# Fitting a minibinder to a Nonomuraea CdiI domain

This site on the CdiI immunity protein domain-containing protein from Nonomuraea poses a mixed chemical problem. Its helices and loops set acidic side chains and asparagines beside nonpolar ones, while a short strand offers backbone for hydrogen bonding. A binder has to cover the greasy patches without leaving buried polar groups unpaired.

Target sequence: MGAIGSMSDRDLQTIKECLHAAVDGPFFPDWEFQTLMGFSREEVSAIAQAWPHTDDPGEQDDAVNNVLNMLLGYPHGQWSSWPEYSSATPQDIARLLARWRGDDGFDSTPEGTFDRLR

Starting design, an 88-residue minibinder: MLEKKKENENQKYQIVVILQTGDKLRVEVYYALTEEELREVVEEIIELILSGDPRFSPDVDRAYIIVYQRTGNKFVITRIRRLDLRRR

This is the structural model for those sequences.
């Protein structure tokens, strides 16, 4: 049973909001979506629509991983629009991603999710 | 060595490089077969970006290096690195 079994109802709702934001929101352009996400927009939409149900837990796990990483890491420049999709902060999403991965290889803050050379 | 892509079915790693200049983004894609090759490719990409190599242009403000590992038939993100270049 993947990471979903350790998630609270609030976490499950936040993930649902992130999946729908990735599909419907202004964060990822169509021509780059599959390259960045590793899934087509249609594939992510299907996973979002069925959420939390799935016939393929491994695929669902991979899609959630990629969506959360890309929301935090891709320079979409659209954080001002984020409240339209979720009340979760980027910091909440970073903590959720850390729990989803099942390790603490990265800092749980948005800034700690990415290596920076400074 | 940064060069043309290798056979996709054998590639276990994908590297997406996003190069940001002002409001413009440019995306480059690379592949690696092994973890050792992945490390070499990423190190070379970073070196070329920091040195201002024409392939990555010296006017890049930020670069993002996204590493994926193949799981089944999907590439799954394992790491995102960000290089801030504005101070150069």
């Amino acid at each position: 049973m993947g990471a979903i079994g350790s998630m609270s109802d609030r976490d499950l709702q936040t993930i649902k909001e992130c999946l729908h934001a990735a599909v419907d929101g202004p964060f990822f352009p169509d021509w780059e979506f599959q390259t960045l996400m590793g899934f087509s927009r249609e594939e992510v939409s299907a996973i979002a629509q069925a959420w939390p149900h799935t016939d393929d837990p491994g695929e669902q796990d991979d899609a959630v991983n990629n969506v959360l990483n890309m929301l935090l890491g891709y320079p979409h420049g659209q954080w001002s629009s984020w409240p339209e999709y979720s009340s979760a902060t980027p910091q909440d999403i970073a903590r959720l991603l850390a729990r989803w991965r099942g390790d603490d290889g990265f800092d749980s803050t948005p800034e700690g999710t990415f290596d920076r050379l400074r | 060595m940064l060069e043309k892509k290798k056979e996709n079915e054998n590639q276990k790693y994908q590297i997406v490089v996003i190069l940001q200049t002002g409001d413009k983004l440019r995306v480059e894609v690379y592949y690696a077969l092994t973890e050792e090759e992945l490390r070499e490719v990423v190190e070379e990409i970073i070196e070329l970006i920091l040195s201002g190599d024409p392939r990555f242009s010296p006017d890049v403000d930020r670069a993002y290096i996204i590493v994926y590992q193949r799981t089944g038939n999907k590439f799954v993100i394992t790491r995102i690195r960000r290089l801030d270049l504005r101070r150069r």

All structures and outcomes here are computed rather than measured, each effect coming from a comparison of predicted interfaces.

At the start, the binder's fourth strand runs from target F39 and E43, past N65 to M70, and on to D115 and L117. Its other strands face target E32 to L36, M70, Y74 and P75. Each step makes substitutions in the working design, meaning the best binder so far, and "position" always refers to the binder.

## The fourth strand and its neighbours

Consider Q to M at position 14 with R to K at position 81. The pair is predicted to hurt binding badly. Methionine only grazes target T35, as glutamine does, and position 81 moves from target D115 to L117. These small shifts do not explain so large a loss.

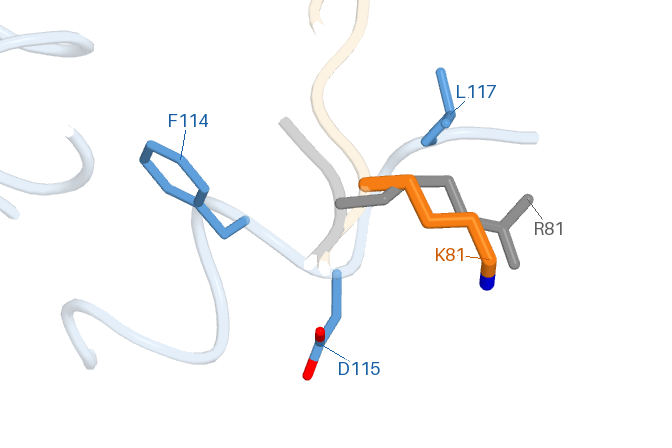
R to K at position 81, with the old side chain gray, the new one orange, and target F114, D115 and L117 blue. Throughout, dashed lines are the polar contacts of just the one model drawn; the text follows the consensus of the predictions, so the two can differ.

Where I to D at position 77 and R to E at position 82 are made, predicted affinity plunges. The variant cannot be placed reliably, so its contacts are unknown. Binder I77 normally lies against target N66, N69 and M70, where burying a carboxylate would probably be costly, though the charge reversal at 82 may contribute.

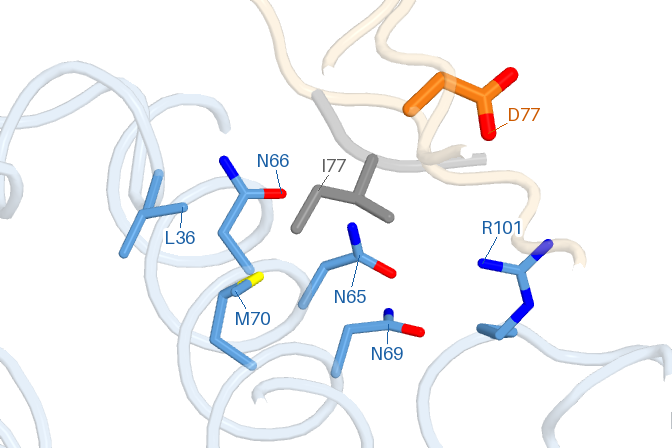
I to D at position 77, overlaid on the working design's pose, near target N66, N69 and M70.

Q to M at both positions 14 and 20 yields a binder expected to grip far less firmly than the working design. Binder M14 hardly reaches target T35, while M20 settles on target P75 and binder L25 loses its contact there. The new contact may simply displace an old one.

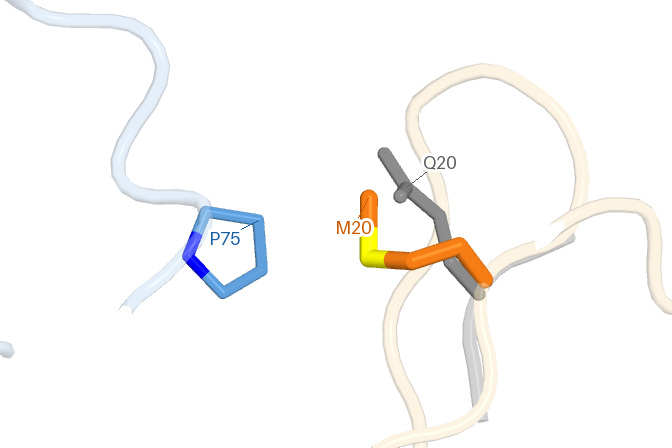
Q to M at position 20, beside target P75.

With I to L at position 77 and R to N at position 79, the modelled grip is worse. Leucine keeps the backbone hydrogen bonds to target N65 and N66 but no longer packs against N66. Asparagine trades a salt bridge with target D115 for a hydrogen bond to the L117 backbone. Either loss could matter.

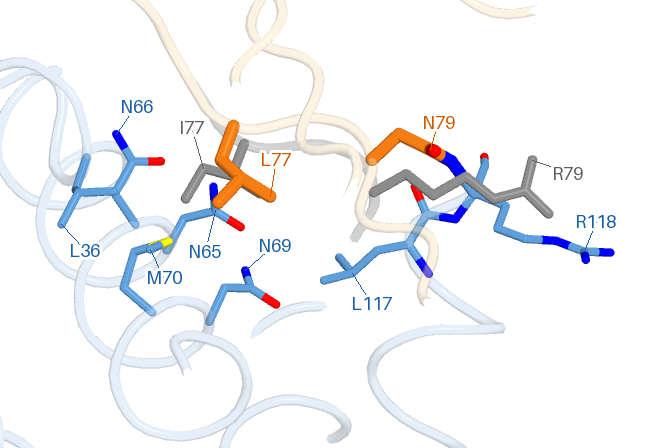
I to L at position 77 and R to N at position 79, with target N66, M70 and L117.

The next step evaluates F to W at position 75 and R to Y at position 81. Predicted binding is about as strong as the working design's. Position 75 adds a backbone hydrogen bond with target G38, and tyrosine rests on target L117 where arginine meets D115. The new contacts bring no net benefit, and neither substitution is kept.

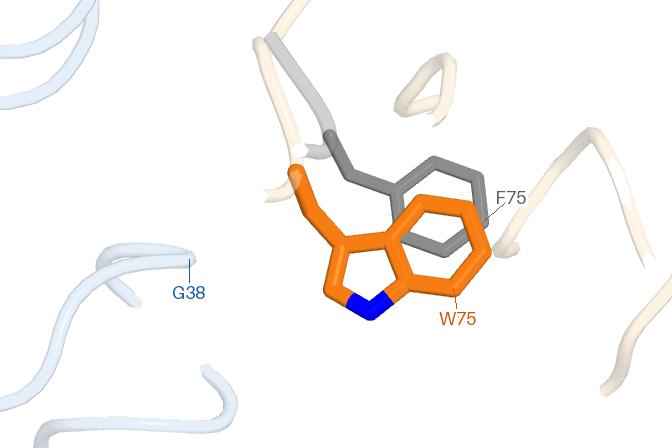
F to W at position 75, beside target G38.

Q to Y at position 20, I to L at position 66 and R to V at position 82 are predicted to leave binding much looser. No dependable placement emerges. The original I66 touches target M70, and R82 pairs with the target strand, but the cause cannot be assigned.

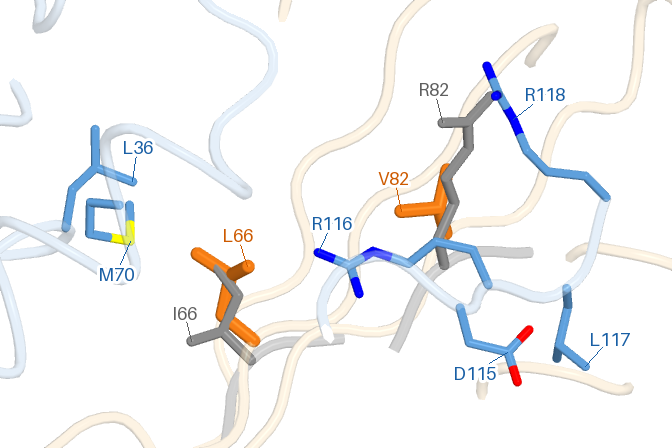
R to V at position 82 and I to L at position 66, with target M70, D115 and L117.

## Across the face of the sheet

Take L to M at position 25, Y to K at position 68 and R to F at position 82. Together they greatly harm computed binding. Position 25 loses target P75, and position 82 leaves the target strand for F114. Lysine preserves hydrogen bonds to the backbone of target T35 and L36 but lacks the ring's packing on L36. Poorer nonpolar coverage is a plausible cause.

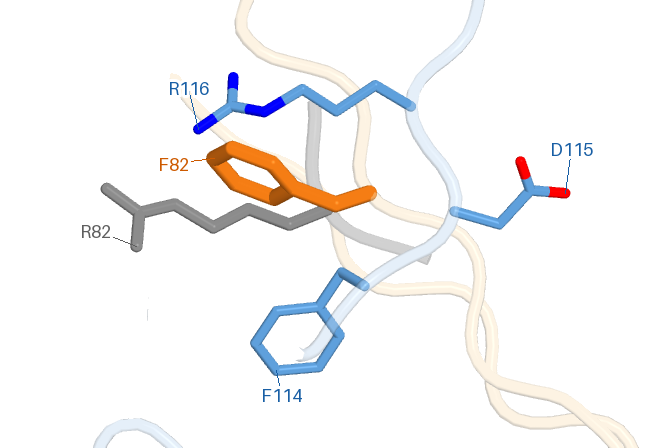
R to F at position 82, near target F114, D115 and R116.

Where F to M at position 75 joins I to L at position 77, modelled affinity falls sharply. Both positions keep their backbone hydrogen bonds, but leucine again loses packing on target N66, and binder Y68 loses its bond to target T35. Isoleucine's branch near the backbone may fit better, although leucine is never tested alone.

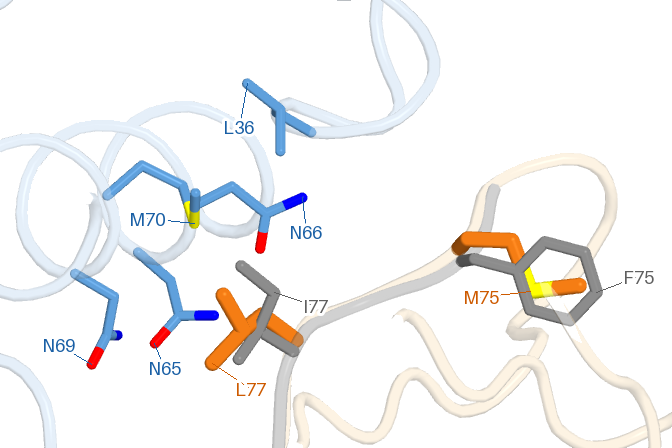
I to L at position 77 and F to M at position 75, near target N65, N66 and M70.

V to L at position 27 with V to I at position 67 yields a binder predicted to grip more firmly. The longer leucine keeps target E32 and also reaches L36, a natural nonpolar partner. Position 67 has no lasting target contact either way, so leucine is the likelier cause, though isoleucine could help within the fold. Both substitutions enter the working design.

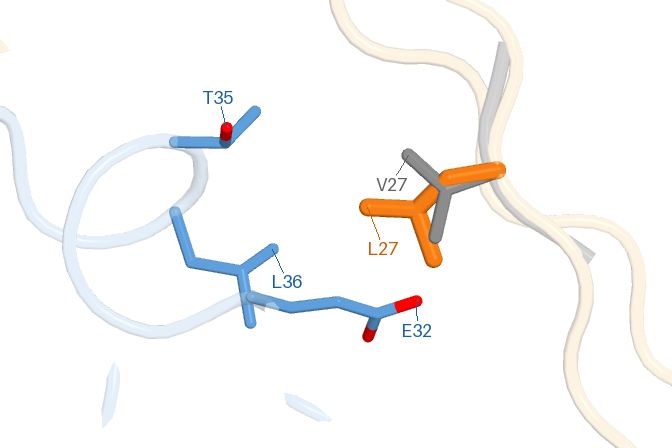
V to L at position 27, facing target E32, T35 and L36.

With L to W at position 25 and I to K at position 46, the computed grip is far worse. Tryptophan hydrogen-bonds to the backbone of target P75 but gives up Y74. In the binder's helix, lysine abandons isoleucine's contact with target L117. A bulky ring and a charge probably suit these nonpolar spots poorly.

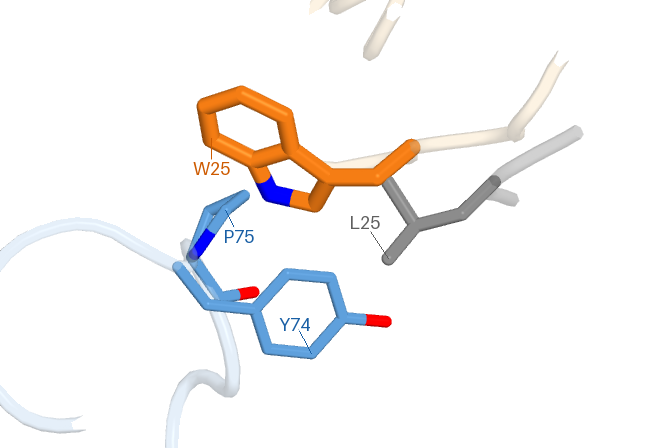
L to W at position 25, beside target Y74 and P75.

## The two ends of the fourth strand

This step evaluates L to V at position 27, K to R at position 74 and R to L at position 81. Predicted binding roughly matches the working design, which stays. Arginine keeps the salt bridge to target E43, adds one to E59 and bonds to the G38 backbone. Meanwhile valine loses target L36, position 81 loses target D115, and the binder shifts. Gains and losses may cancel.

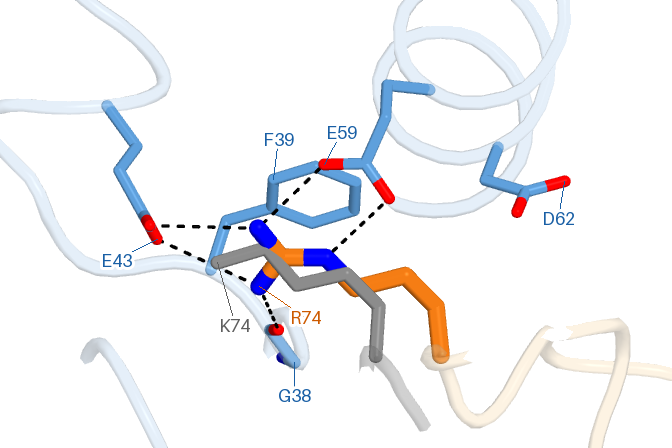
K to R at position 74, among target G38, F39, E43, E59 and D62.

Q to K at position 20 and R to K at position 82 are expected to leave binding about as tight, and are not retained. Position 20 still only brushes target P75. Binder K82 rests on target F114 and loses the backbone bonds to D115 and L117. Those bonds may be dispensable, or moving away from positively charged target R116 may compensate.

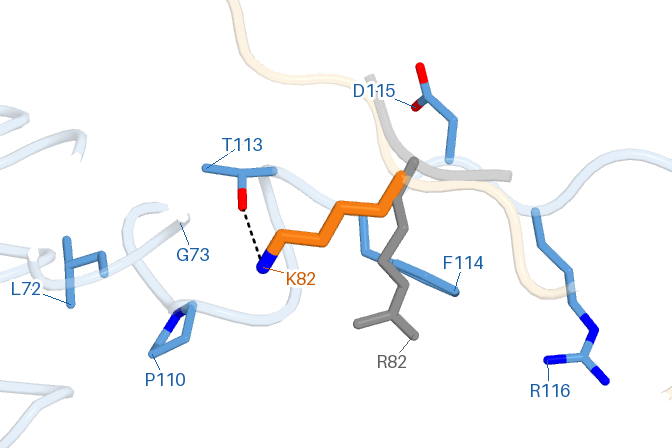
R to K at position 82, near target F114, D115 and R116.

Now consider R to K at position 81 with R to Q at position 88. Predicted binding hardly changes, so the working design stands. Lysine forms a salt bridge with target D115, and glutamine removes a positive charge near target R118. Both look favorable, but water may screen these charges too well for them to count.

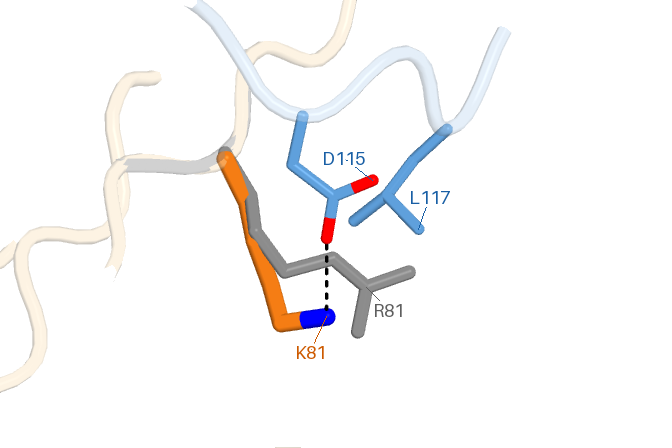
R to K at position 81, beside target D115 and L117.

## Contacts with the target's helices and loops

Where Q to M at position 14, I to V at position 18 and L to I at position 25 are made, predicted affinity drops steeply. Valine retains target Y74 and P75, but position 25 loses Y74, and pairing with the target strand frays. Every variant with binder M14 fares badly, which casts suspicion on it, although its faint contact with target T35 offers no explanation.

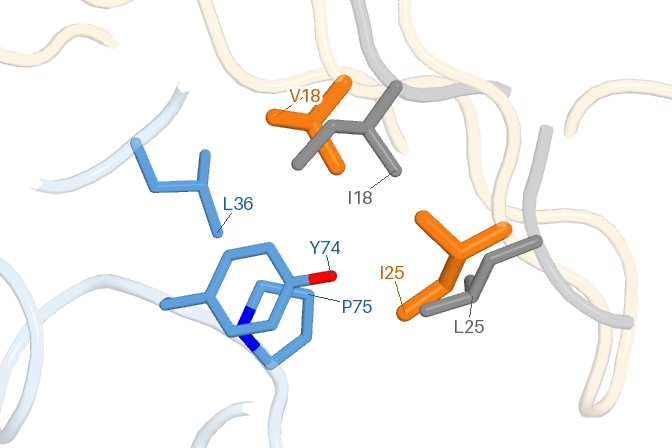
I to V at position 18 and L to I at position 25, near target Y74 and P75.

V to I at position 16, I to T at position 46 and I to A at position 77 yield a much weaker modelled grip. Position 16 sits closer against target T35, and threonine still meets target L117. Alanine keeps its backbone bonds but stops packing on target N66 and M70, again suggesting that side-chain fit matters here.

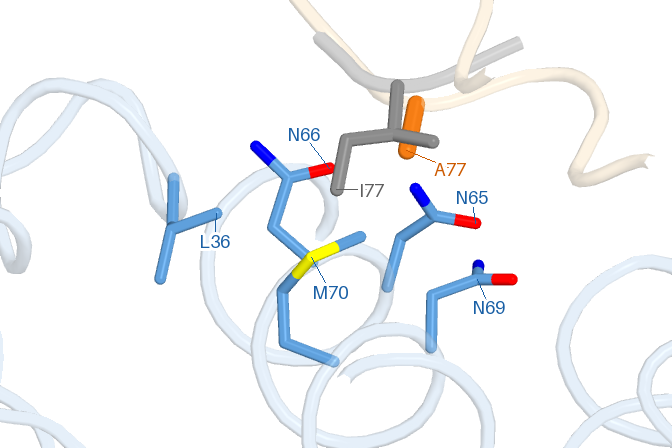
I to A at position 77, near target N66, N69 and M70.

With R to K at position 70, K to R at position 74 and R to I at position 81, the binder is predicted to grip better. Position 70 has no stable target contact before or after. Arginine's broad guanidinium group bridges target E43 and E59, where lysine pairs only with E43, and the residue also bonds to the G38 backbone. Isoleucine exchanges target D115 for nonpolar L117. This time R74 accompanies binder L27, which may help, but no substitution earns sole credit. All three are carried forward.

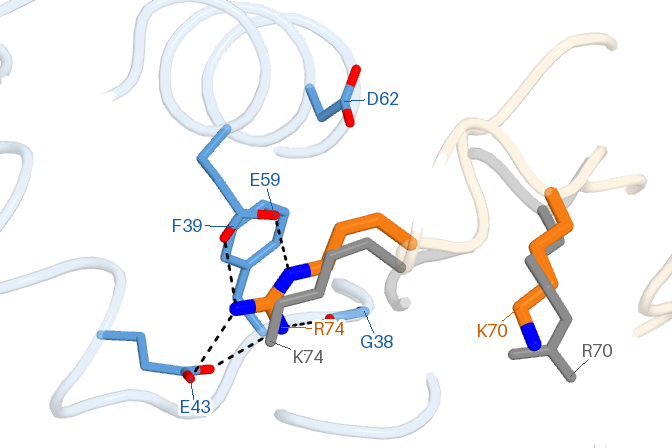
K to R at position 74 and R to K at position 70, with target G38, E43 and E59.

## The whole interface

The best design overall differs from the start by L27, I67, K70, R74 and I81, and is predicted to bind more strongly.

Final sequence: MLEKKKENENQKYQIVVILQTGDKLRLEVYYALTEEELREVVEEIIELILSGDPRFSPDVDRAYIIIYQKTGNRFVITRIIRLDLRRR

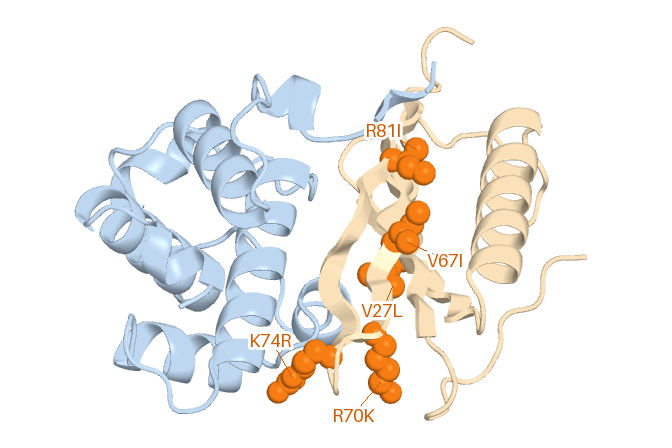
The final complex, with the target pale blue, the binder pale orange, and side chains that differ from the start as orange spheres.

The predictions favor a fourth strand whose backbone bonds to target N65, N66 and D115, with isoleucine at position 77 against target N66, N69 and M70. At one end, arginine at position 74 suits the target's acidic E43 and E59. At the other, nonpolar positions 46, 80 and 83 cover target F114 and L117, joined by isoleucine at the more tolerant position 81.

Across the sheet, they favor binder I18 and L25 on target Y74 and P75, binder I66 on target M70, and binder L27 and Y68 around target L36. They argue against shrinking, charging or rebranching position 77, replacing binder L25, putting methionine at position 14, or giving up a basic residue at position 82, though each warning rests on substitutions made in combination.